Designing a nanobody against an Spx/MgsR family transcriptional regulator

The target, an Spx/MgsR family transcriptional regulator from Aliidiomarina: MTTVVFGIKNCDSVKKARRWLEQHDIAYEFSDFRDEQPNRERIHSWIEIVGLDTLVNKRSTTFRQLTPEQQQAQDIETWVELIEQQPTLIKRPLLKHDGRLTCGFKPAVYEDLFNV

The starting nanobody, numbered sequentially along its chain: QVQLVESGGGSVQAGGSLRLSCAASGRTDGIYAMAWFRQAPGKERENVAVIDEDGEPTYYAESVKGRFTISRDNAKNTVYLQMNSLKPEDTAVYYCAASEDDDGDYYREEYYFYWGQGTQVTVSS

In silico complex, binder last:
Amino acid sequence: MTTVVFGIKNCDSVKKARRWLEQHDIAYEFSDFRDEQPNRERIHSWIEIVGLDTLVNKRSTTFRQLTPEQQQAQDIETWVELIEQQPTLIKRPLLKHDGRLTCGFKPAVYEDLFNV
Amino acid sequence: QVQLVESGGGSVQAGGSLRLSCAASGRTDGIYAMAWFRQAPGKERENVAVIDEDGEPTYYAESVKGRFTISRDNAKNTVYLQMNSLKPEDTAVYYCAASEDDDGDYYREEYYFYWGQGTQVTVSS
């Protein structure tokens, strides 16, 4: 049984998710994107599981700094390259639990994933 | 396309209170976090308080804990800073700021795209 939270340590939704897991006595590993950047193969697998529209955070500071052309890109390979260079484009936290993958923190989603 | 307008600044004696307001207008549906920053003469701007989209305060500067309260009325798109037990060192221009990033490090200025013009608070000893 492996639970991993990916994100940026000091960012708000990541802290809320980690607090929720700790309050429910759920063991987890944390991976900070600034320390452990995902490679292309990992990013491809995440897109395959959750979809590009779910994985890319259009509300992020990083997304807002992209050019209009980059923001409107539709092809997967362009987004894989952008995310590899700037993993803060990923909608956080990214939670991997027992082969399931979710983006963002909603208590109801976590309650369902962990059967609480 | 968010505009922030601060109000409620002014002069007050030490020990007094002020309430700052920051009204947001424009495309406010994307605002997640809001904050108050302040800049005293000759000093760097500093984060004073942060409030998340659910109305929960998530940060206060140590110098203001127990004296200042940030709050939010999402129906009015307004954030407030209640400042009690004011001290001369609280004298500064106070800025309201807003972030559209839904997972920012909201202590840091880089996550705030929208800023008010500032309101002066002067505390006399």

All structures and binding effects here are computed rather than measured.

Trial 1. Glutamate in place of Asp105 and phenylalanine in place of Tyr107, both in the binder's CDR3, are predicted to strengthen binding. Asp105 lies against target Asn10. The longer glutamate also reaches target Ile8 and Cys11 and forms a salt bridge with target Arg34. Tyr107 has no lasting contact, whereas phenylalanine settles against target Asn10. Either change could account for the gain, and both are carried forward.

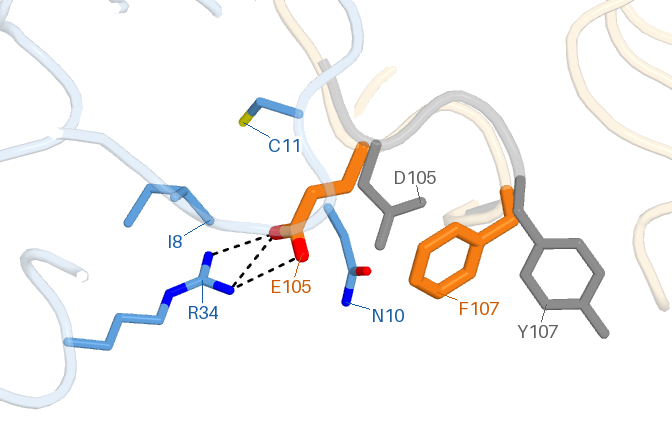
Glutamate at 105 and phenylalanine at 107 near target Ile8, Asn10, Cys11 and Arg34, with old side chains gray, new ones orange and target residues blue. Only one of the repeated predictions is pictured each time, with dashes for its possible hydrogen bonds; the text follows the consensus of the predictions, so the two can differ.

Trial 2. For the variant with asparagine in place of Asp52 in CDR2, and arginine in place of Glu109 and tryptophan in place of Phe113 in CDR3, we'd expect stronger binding than for the best design so far. Asp52 pairs with target Lys16 but sits near the like charge of target Asp12. Neutral asparagine hydrogen-bonds to that aspartate, while binder Asp54 takes up the lysine. Tryptophan stays against target Arg64 and adds a hydrogen bond to target Thr61. Neither residue at 109 makes steady contact. Relief of repulsion and the new bonds plausibly help, and all three edits are kept.

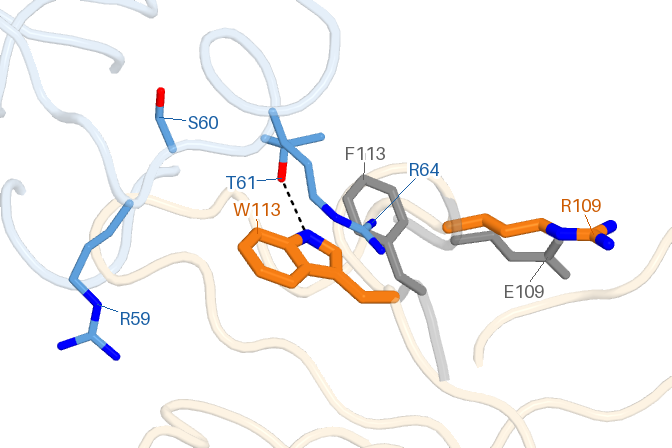
Tryptophan at 113 and arginine at 109, shown with target Arg59, Ser60, Thr61 and Arg64.

Trial 3. Leucine in place of Tyr106 and serine in place of Tyr111, both in CDR3, give a computed outcome that is flat for binding. Leucine rests against target Asp12 as tyrosine does, but the small serine only grazes target Thr61. Binder Tyr32 gains hydrogen bonds to target Asp12 and Lys16, while binder Gly104 loses its backbone bond to that aspartate. Either the rings are dispensable or gains offset losses. Neither edit is kept.

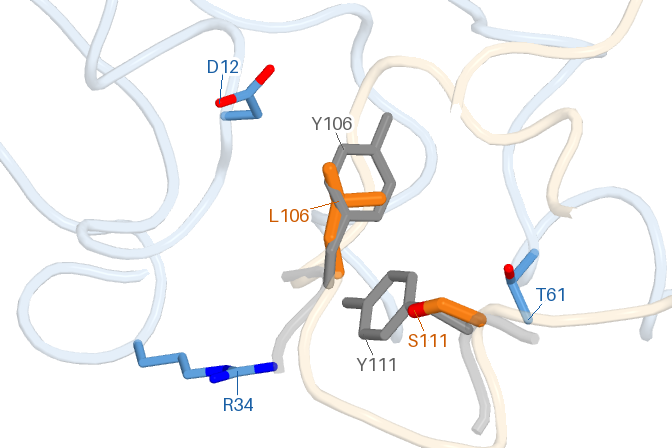
Serine at 111 and leucine at 106, shown with target Asp12, Arg34 and Thr61.

Trial 4. With valine in place of Asn52 and lysine in place of Tyr106, the modelled complex seems far more loosely bound. Valine cannot make asparagine's hydrogen bond to target Asp12, and binder Asp54 loses its salt bridge to target Lys16. Lysine trades tyrosine's packing for a salt bridge with target Asp12. An attractive new charge pair evidently does not ensure a gain, though we cannot separate the two edits. Both are dropped.

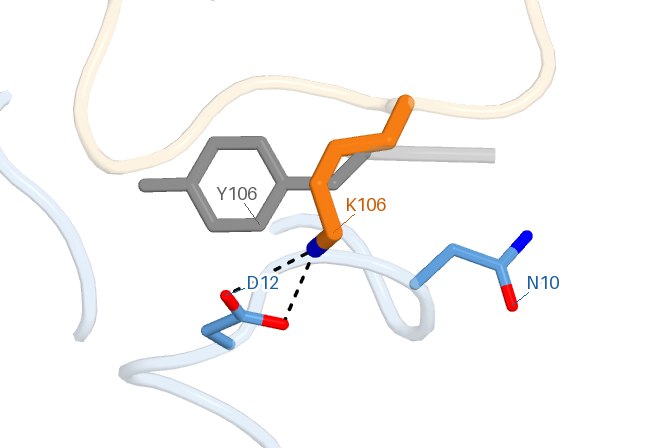
Lysine at 106 with target Asn10 and Asp12.

Trial 5. Put simply, leucine in place of Glu110 in CDR3 is predicted to make this binder stick less tightly. Glutamate only brushes target Thr61, and leucine packs against it. Elsewhere, binder Asp103 shifts, losing hydrogen bonds to target Asn57 and the backbone of target Arg92 while gaining contact with target Cys11 and Ser13. That rearrangement may cost more than the packing earns. Glu110 stays.

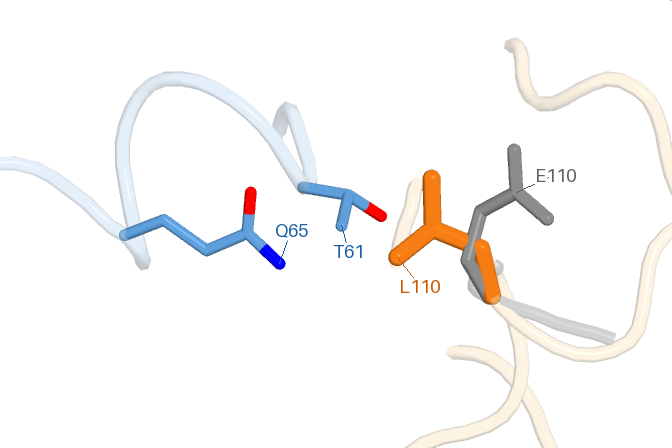
Leucine at 110 with target Thr61 and Gln65.

Trial 6. The variant with arginine in place of Tyr32 in CDR1 and aspartate in place of Gly104 in CDR3 is judged much worse in predicted binding than the best design so far. Tyr32 lies against target Arg59 and hydrogen-bonds to it, whereas arginine brings a like charge. Aspartate gives up glycine's backbone bond to target Asp12 for only glancing contacts, and binder Phe107 leaves target Asn10. Repulsion and a disturbed loop are both plausible causes. Neither edit is kept.

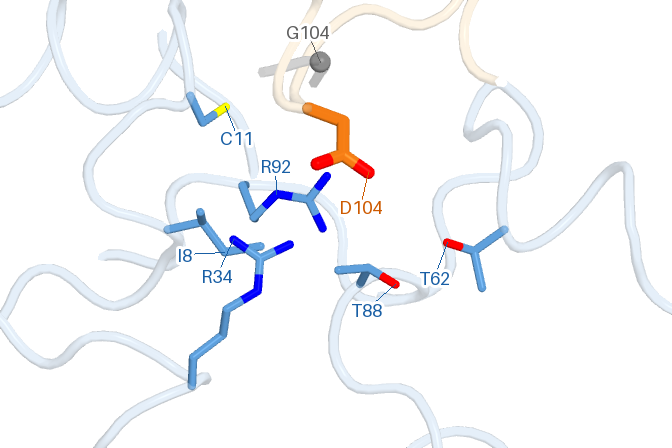
Aspartate at 104 with target Ile8, Cys11, Arg34 and Arg92.

Trial 7. Glutamine in place of Tyr32, with proline in place of Glu100 in CDR3, is predicted to weaken binding. Glutamine scarcely reaches target Arg59, so the ring's packing and hydrogen bond are gone. Proline gains a backbone hydrogen bond to that arginine, which Glu100 only skims, but neighbouring binder Asp101 stops packing against target Thr61. The lost ring or the stiffer loop could be responsible. Both edits are dropped.

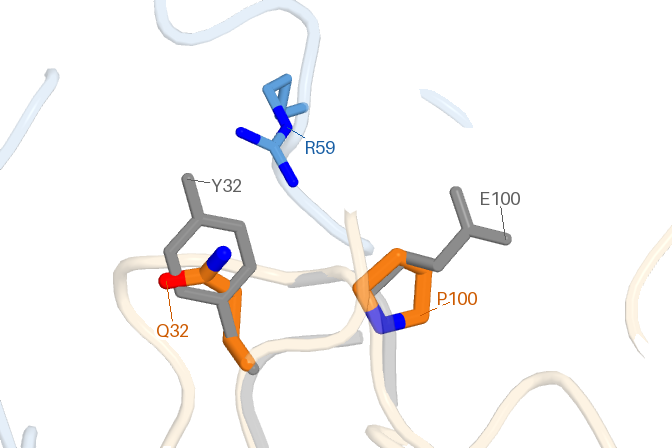
Glutamine at 32 and proline at 100 with target Arg59.

Trial 8. With asparagine in place of Thr58 in CDR2 and glutamate in place of Asp101 in CDR3, we'd expect much weaker binding than for the best design so far. Asparagine turns a faint contact with target Asp12 into a hydrogen bond. Glutamate keeps aspartate's hydrogen bonds to target Thr61 and adds a salt bridge to target Arg92, but no longer packs against the threonine. Binder Asp103 also loses its bond to target Asn57. The longer acid may fit poorly, although the contacts hardly explain so large a fall. Neither edit is kept.

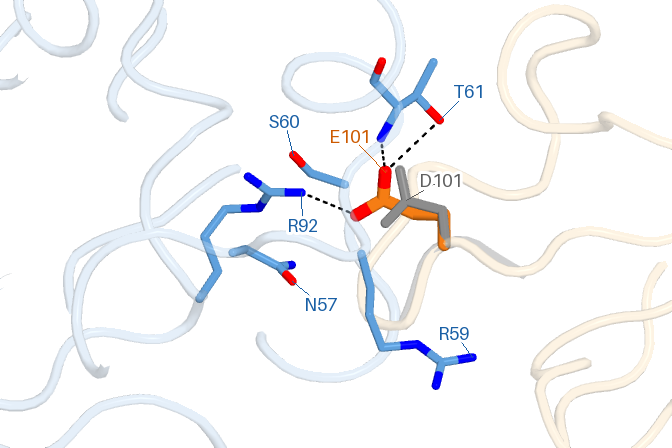
Glutamate at 101 with target Asn57, Ser60, Thr61 and Arg92.

Trial 9. For serine in place of Asp101 and tyrosine in place of Trp113, the computed outcome is strongly negative for binding. Aspartate hydrogen-bonds to both the side chain and backbone of target Thr61, while the shorter serine just skims the area. Tyrosine keeps neither tryptophan's bond to that threonine nor its packing against target Arg64. Losing the hold on this patch from both positions probably explains the result. Both edits are dropped.

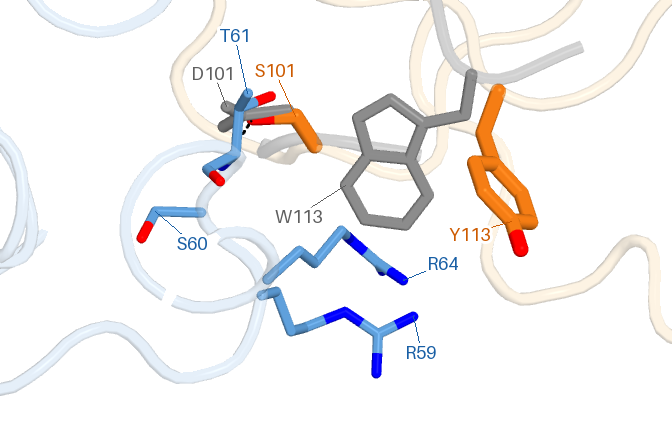
Serine at 101 and tyrosine at 113 with target Arg59, Ser60, Thr61 and Arg64.

Trial 10. With serine in place of Asn52 and lysine in place of Gly104, the complex seems far more loosely bound in the prediction. Both original residues hydrogen-bond to target Asp12, one by its side chain and one by its backbone. The variant cannot be placed reliably on the target, so its contacts offer no explanation. Lysine may be too bulky for a site that holds glycine, but that is conjecture. Neither edit is kept.

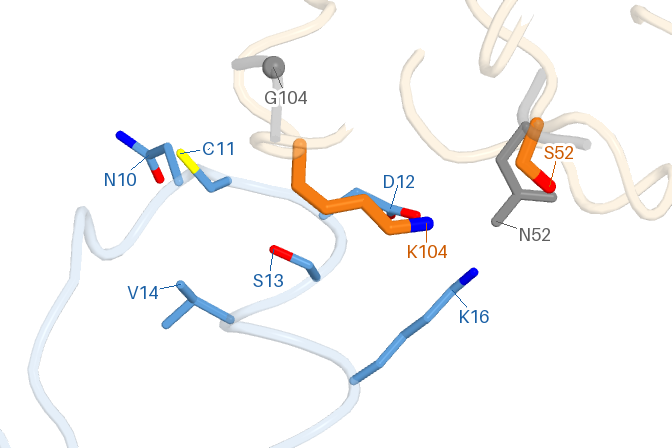
Lysine at 104 and serine at 52, laid onto the earlier design's pose, with target Asn10, Cys11, Asp12 and Lys16.

Trial 11. Tyrosine in place of Phe107 and phenylalanine in place of Trp113, both returns to the starting residue, are expected to make the binder stick less tightly. Tyrosine still rests against target Asn10. Phenylalanine lies against target Thr61 and Arg64 but lacks the ring NH with which tryptophan can donate a hydrogen bond. Binder Asp103 again loses its bonds to target Asn57 and the Arg92 backbone. This fits a preference for tryptophan without isolating it. Phe107 and Trp113 stay.

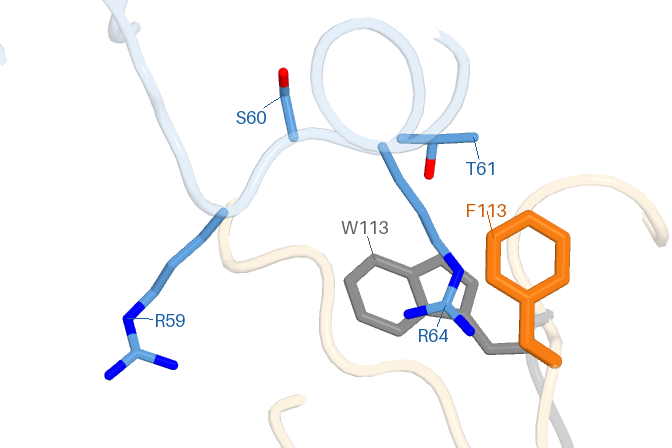
Phenylalanine at 113 with target Arg59, Ser60, Thr61 and Arg64.

Trial 12. The variant with aspartate in place of Glu56 in CDR2 is judged equivalent in predicted binding to the best design so far. Glutamate makes only marginal contact with target Arg19, and the shorter aspartate has no steady partner. There seems to be little to lose here. Glu56 stays.

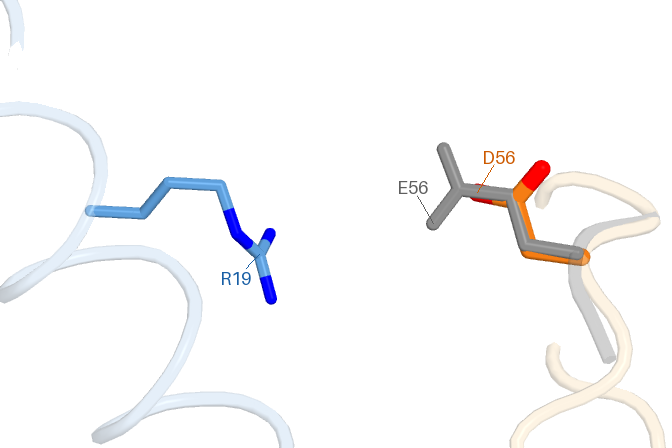
Aspartate at 56 with target Arg19.

Trial 13. Aspartate in place of Thr58 is predicted to weaken binding. Threonine lightly touches target Asp12. Aspartate forms a salt bridge with target Lys15 but puts a negative charge beside target Asp12, and binder Asp103 loses its bonds to target Asn57 and the Arg92 backbone. The repulsion and that shift probably outweigh the new pair. The edit is dropped.

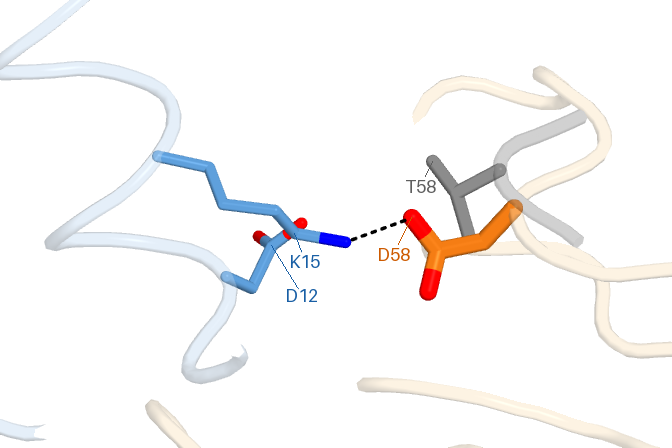
Aspartate at 58 with target Asp12 and Lys15.

Trial 14. For asparagine in place of Asp101, glutamine in place of Asp103 and serine in place of Tyr111, all in CDR3, we'd expect far weaker binding than for the best design so far. Asp101 and Tyr111 hold target Thr61, while Asp103 hydrogen-bonds to target Ser13, Asn57 and Arg92. No dependable binding pose emerges for the variant. Serine at 111 is tolerated in trial 3, so suspicion falls on neutralizing the aspartates beside a positively charged patch. None of the edits is kept.

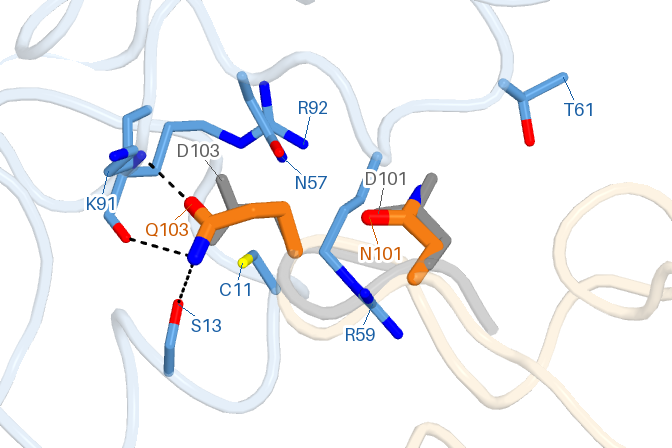
Glutamine at 103 and asparagine at 101 with target Ser13, Asn57, Thr61 and Arg92.

Trial 15. Histidine in place of Asn52 gives a computed outcome that is strongly negative for binding. Like asparagine, it hydrogen-bonds to target Asp12. However, binder Asp54 loses its salt bridge to target Lys16, and binder Asp103 trades its bonds to target Asn57 and the Arg92 backbone for other contacts. A donor alone is apparently not enough, perhaps because the larger ring displaces its surroundings. Asn52 stays.

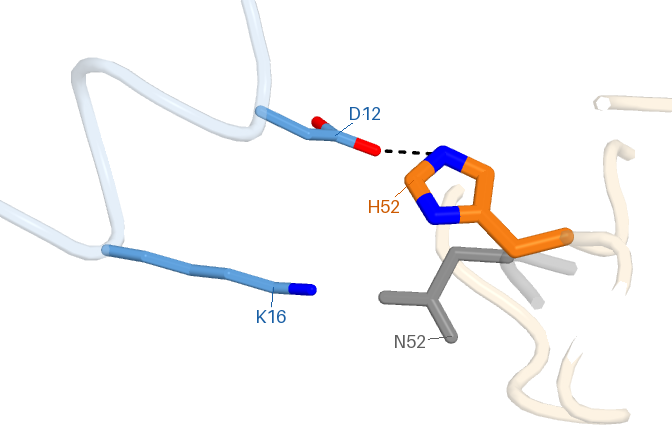
Histidine at 52 with target Asp12 and Lys16.

Trial 16. With isoleucine in place of Thr58, the modelled complex seems more tightly bound. Isoleucine packs against target Asp12, which threonine only grazes, and brings no opposing force from a like charge. Binder Tyr32 gains hydrogen bonds to target Asp12 and Lys16, while binder Gly104 loses its backbone bond. The same shifts accompany no gain in trial 3, so the added packing is the likelier cause. This edit is carried forward.

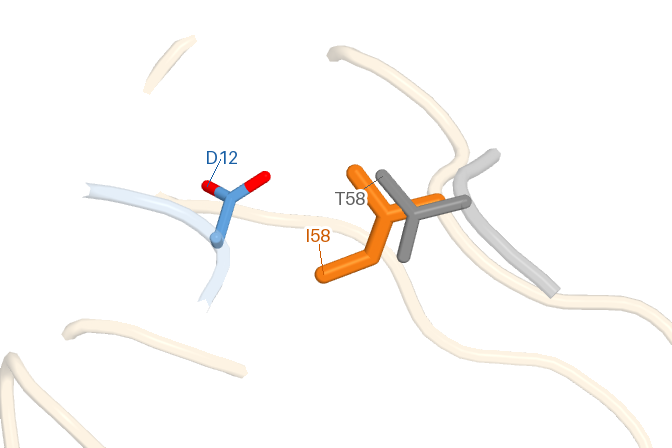
Isoleucine at 58 with target Asp12.

Trial 17. Put simply, glutamate in place of Gly104 is predicted to make the binder stick much less tightly. Glycine now sits lightly beside target Asn10, Cys11 and Asp12. Glutamate gains a salt bridge with target Arg92, but binder Asp101, Asp103 and Phe107 lose contacts with target Thr61, Asn57 and Asn10, respectively. Accommodating a side chain here seems to unsettle the loop. Gly104 stays.

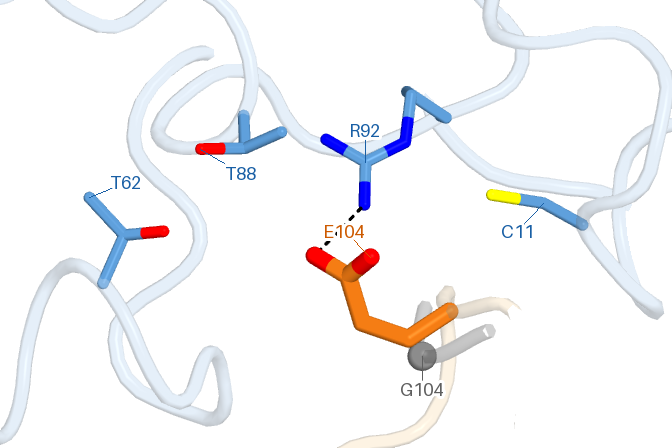
Glutamate at 104 with target Cys11, Thr62, Thr88 and Arg92.

Trial 18. The variant with serine in place of Asn52 and alanine in place of Gly104 is judged worse in predicted binding than the best design so far. Serine loses asparagine's hydrogen bond to target Asp12, and binder Tyr32 lets go of target Asp12 and Lys16. Alanine restores the backbone bond to that aspartate, which apparently does not compensate. Either edit could carry the cost, and neither is kept.

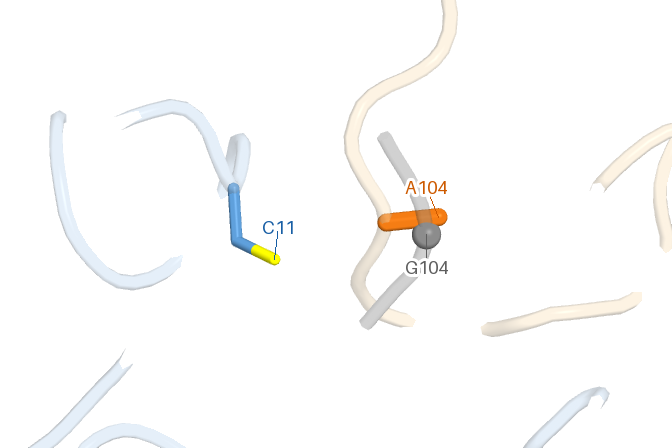
Alanine at 104 with target Cys11.

The best design overall comes from trial 16 and is predicted to bind far better than the start, with a confidently modelled interface. It carries Asn52, Ile58, Glu105, Phe107, Arg109 and Trp113.

Its sequence: QVQLVESGGGSVQAGGSLRLSCAASGRTDGIYAMAWFRQAPGKERENVAVINEDGEPIYYAESVKGRFTISRDNAKNTVYLQMNSLKPEDTAVYYCAASEDDDGEYFRREYYWYWGQGTQVTVSS

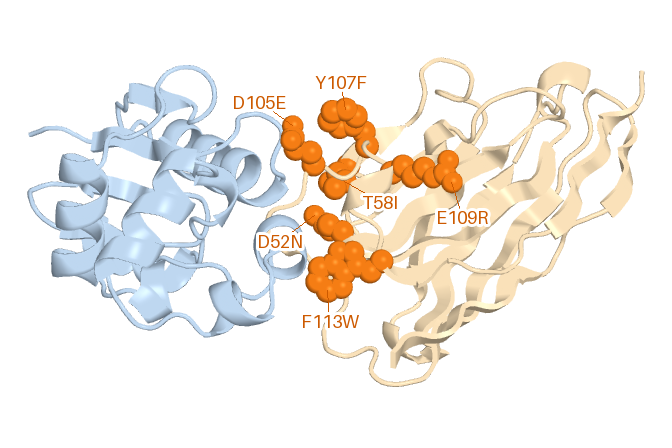
The whole final complex, with the target pale blue, the binder pale orange and side chains that differ from the start as orange spheres.

The predictions favor an acidic CDR3 against the target's basic loops. Binder Asp101 holds target Ser60 and Thr61, binder Asp102 pairs with target Arg59 and Lys91, and binder Asp103 bonds to target Ser13, Asn57 and Arg92. Binder Glu105 has the length to reach target Arg34, and glycine appears to suit position 104 best. Aromatic rings flank this core, with binder Phe107 against target Asn10 and binder Trp113 against target Arg59, Thr61 and Arg64, although neither is tested alone.

Around target Asp12, the predictions favor uncharged partners: a compact amide at binder position 52, hydrophobic isoleucine at 58 and tyrosine at 32. Binder Asp54 supplies the negative charge for nearby target Lys16. Binder positions 56, 106 and 111 seem to tolerate some change.

The predictions argue against acids beside target Asp12, positive charge beside target Arg59, bulk at binder positions 52 and 104, and replacing binder Asp101 or Asp103. They also discourage buying a new salt bridge at the expense of existing contacts. In particular, whenever binder Asp103 loses its hydrogen bond to target Asn57, predicted binding is weaker.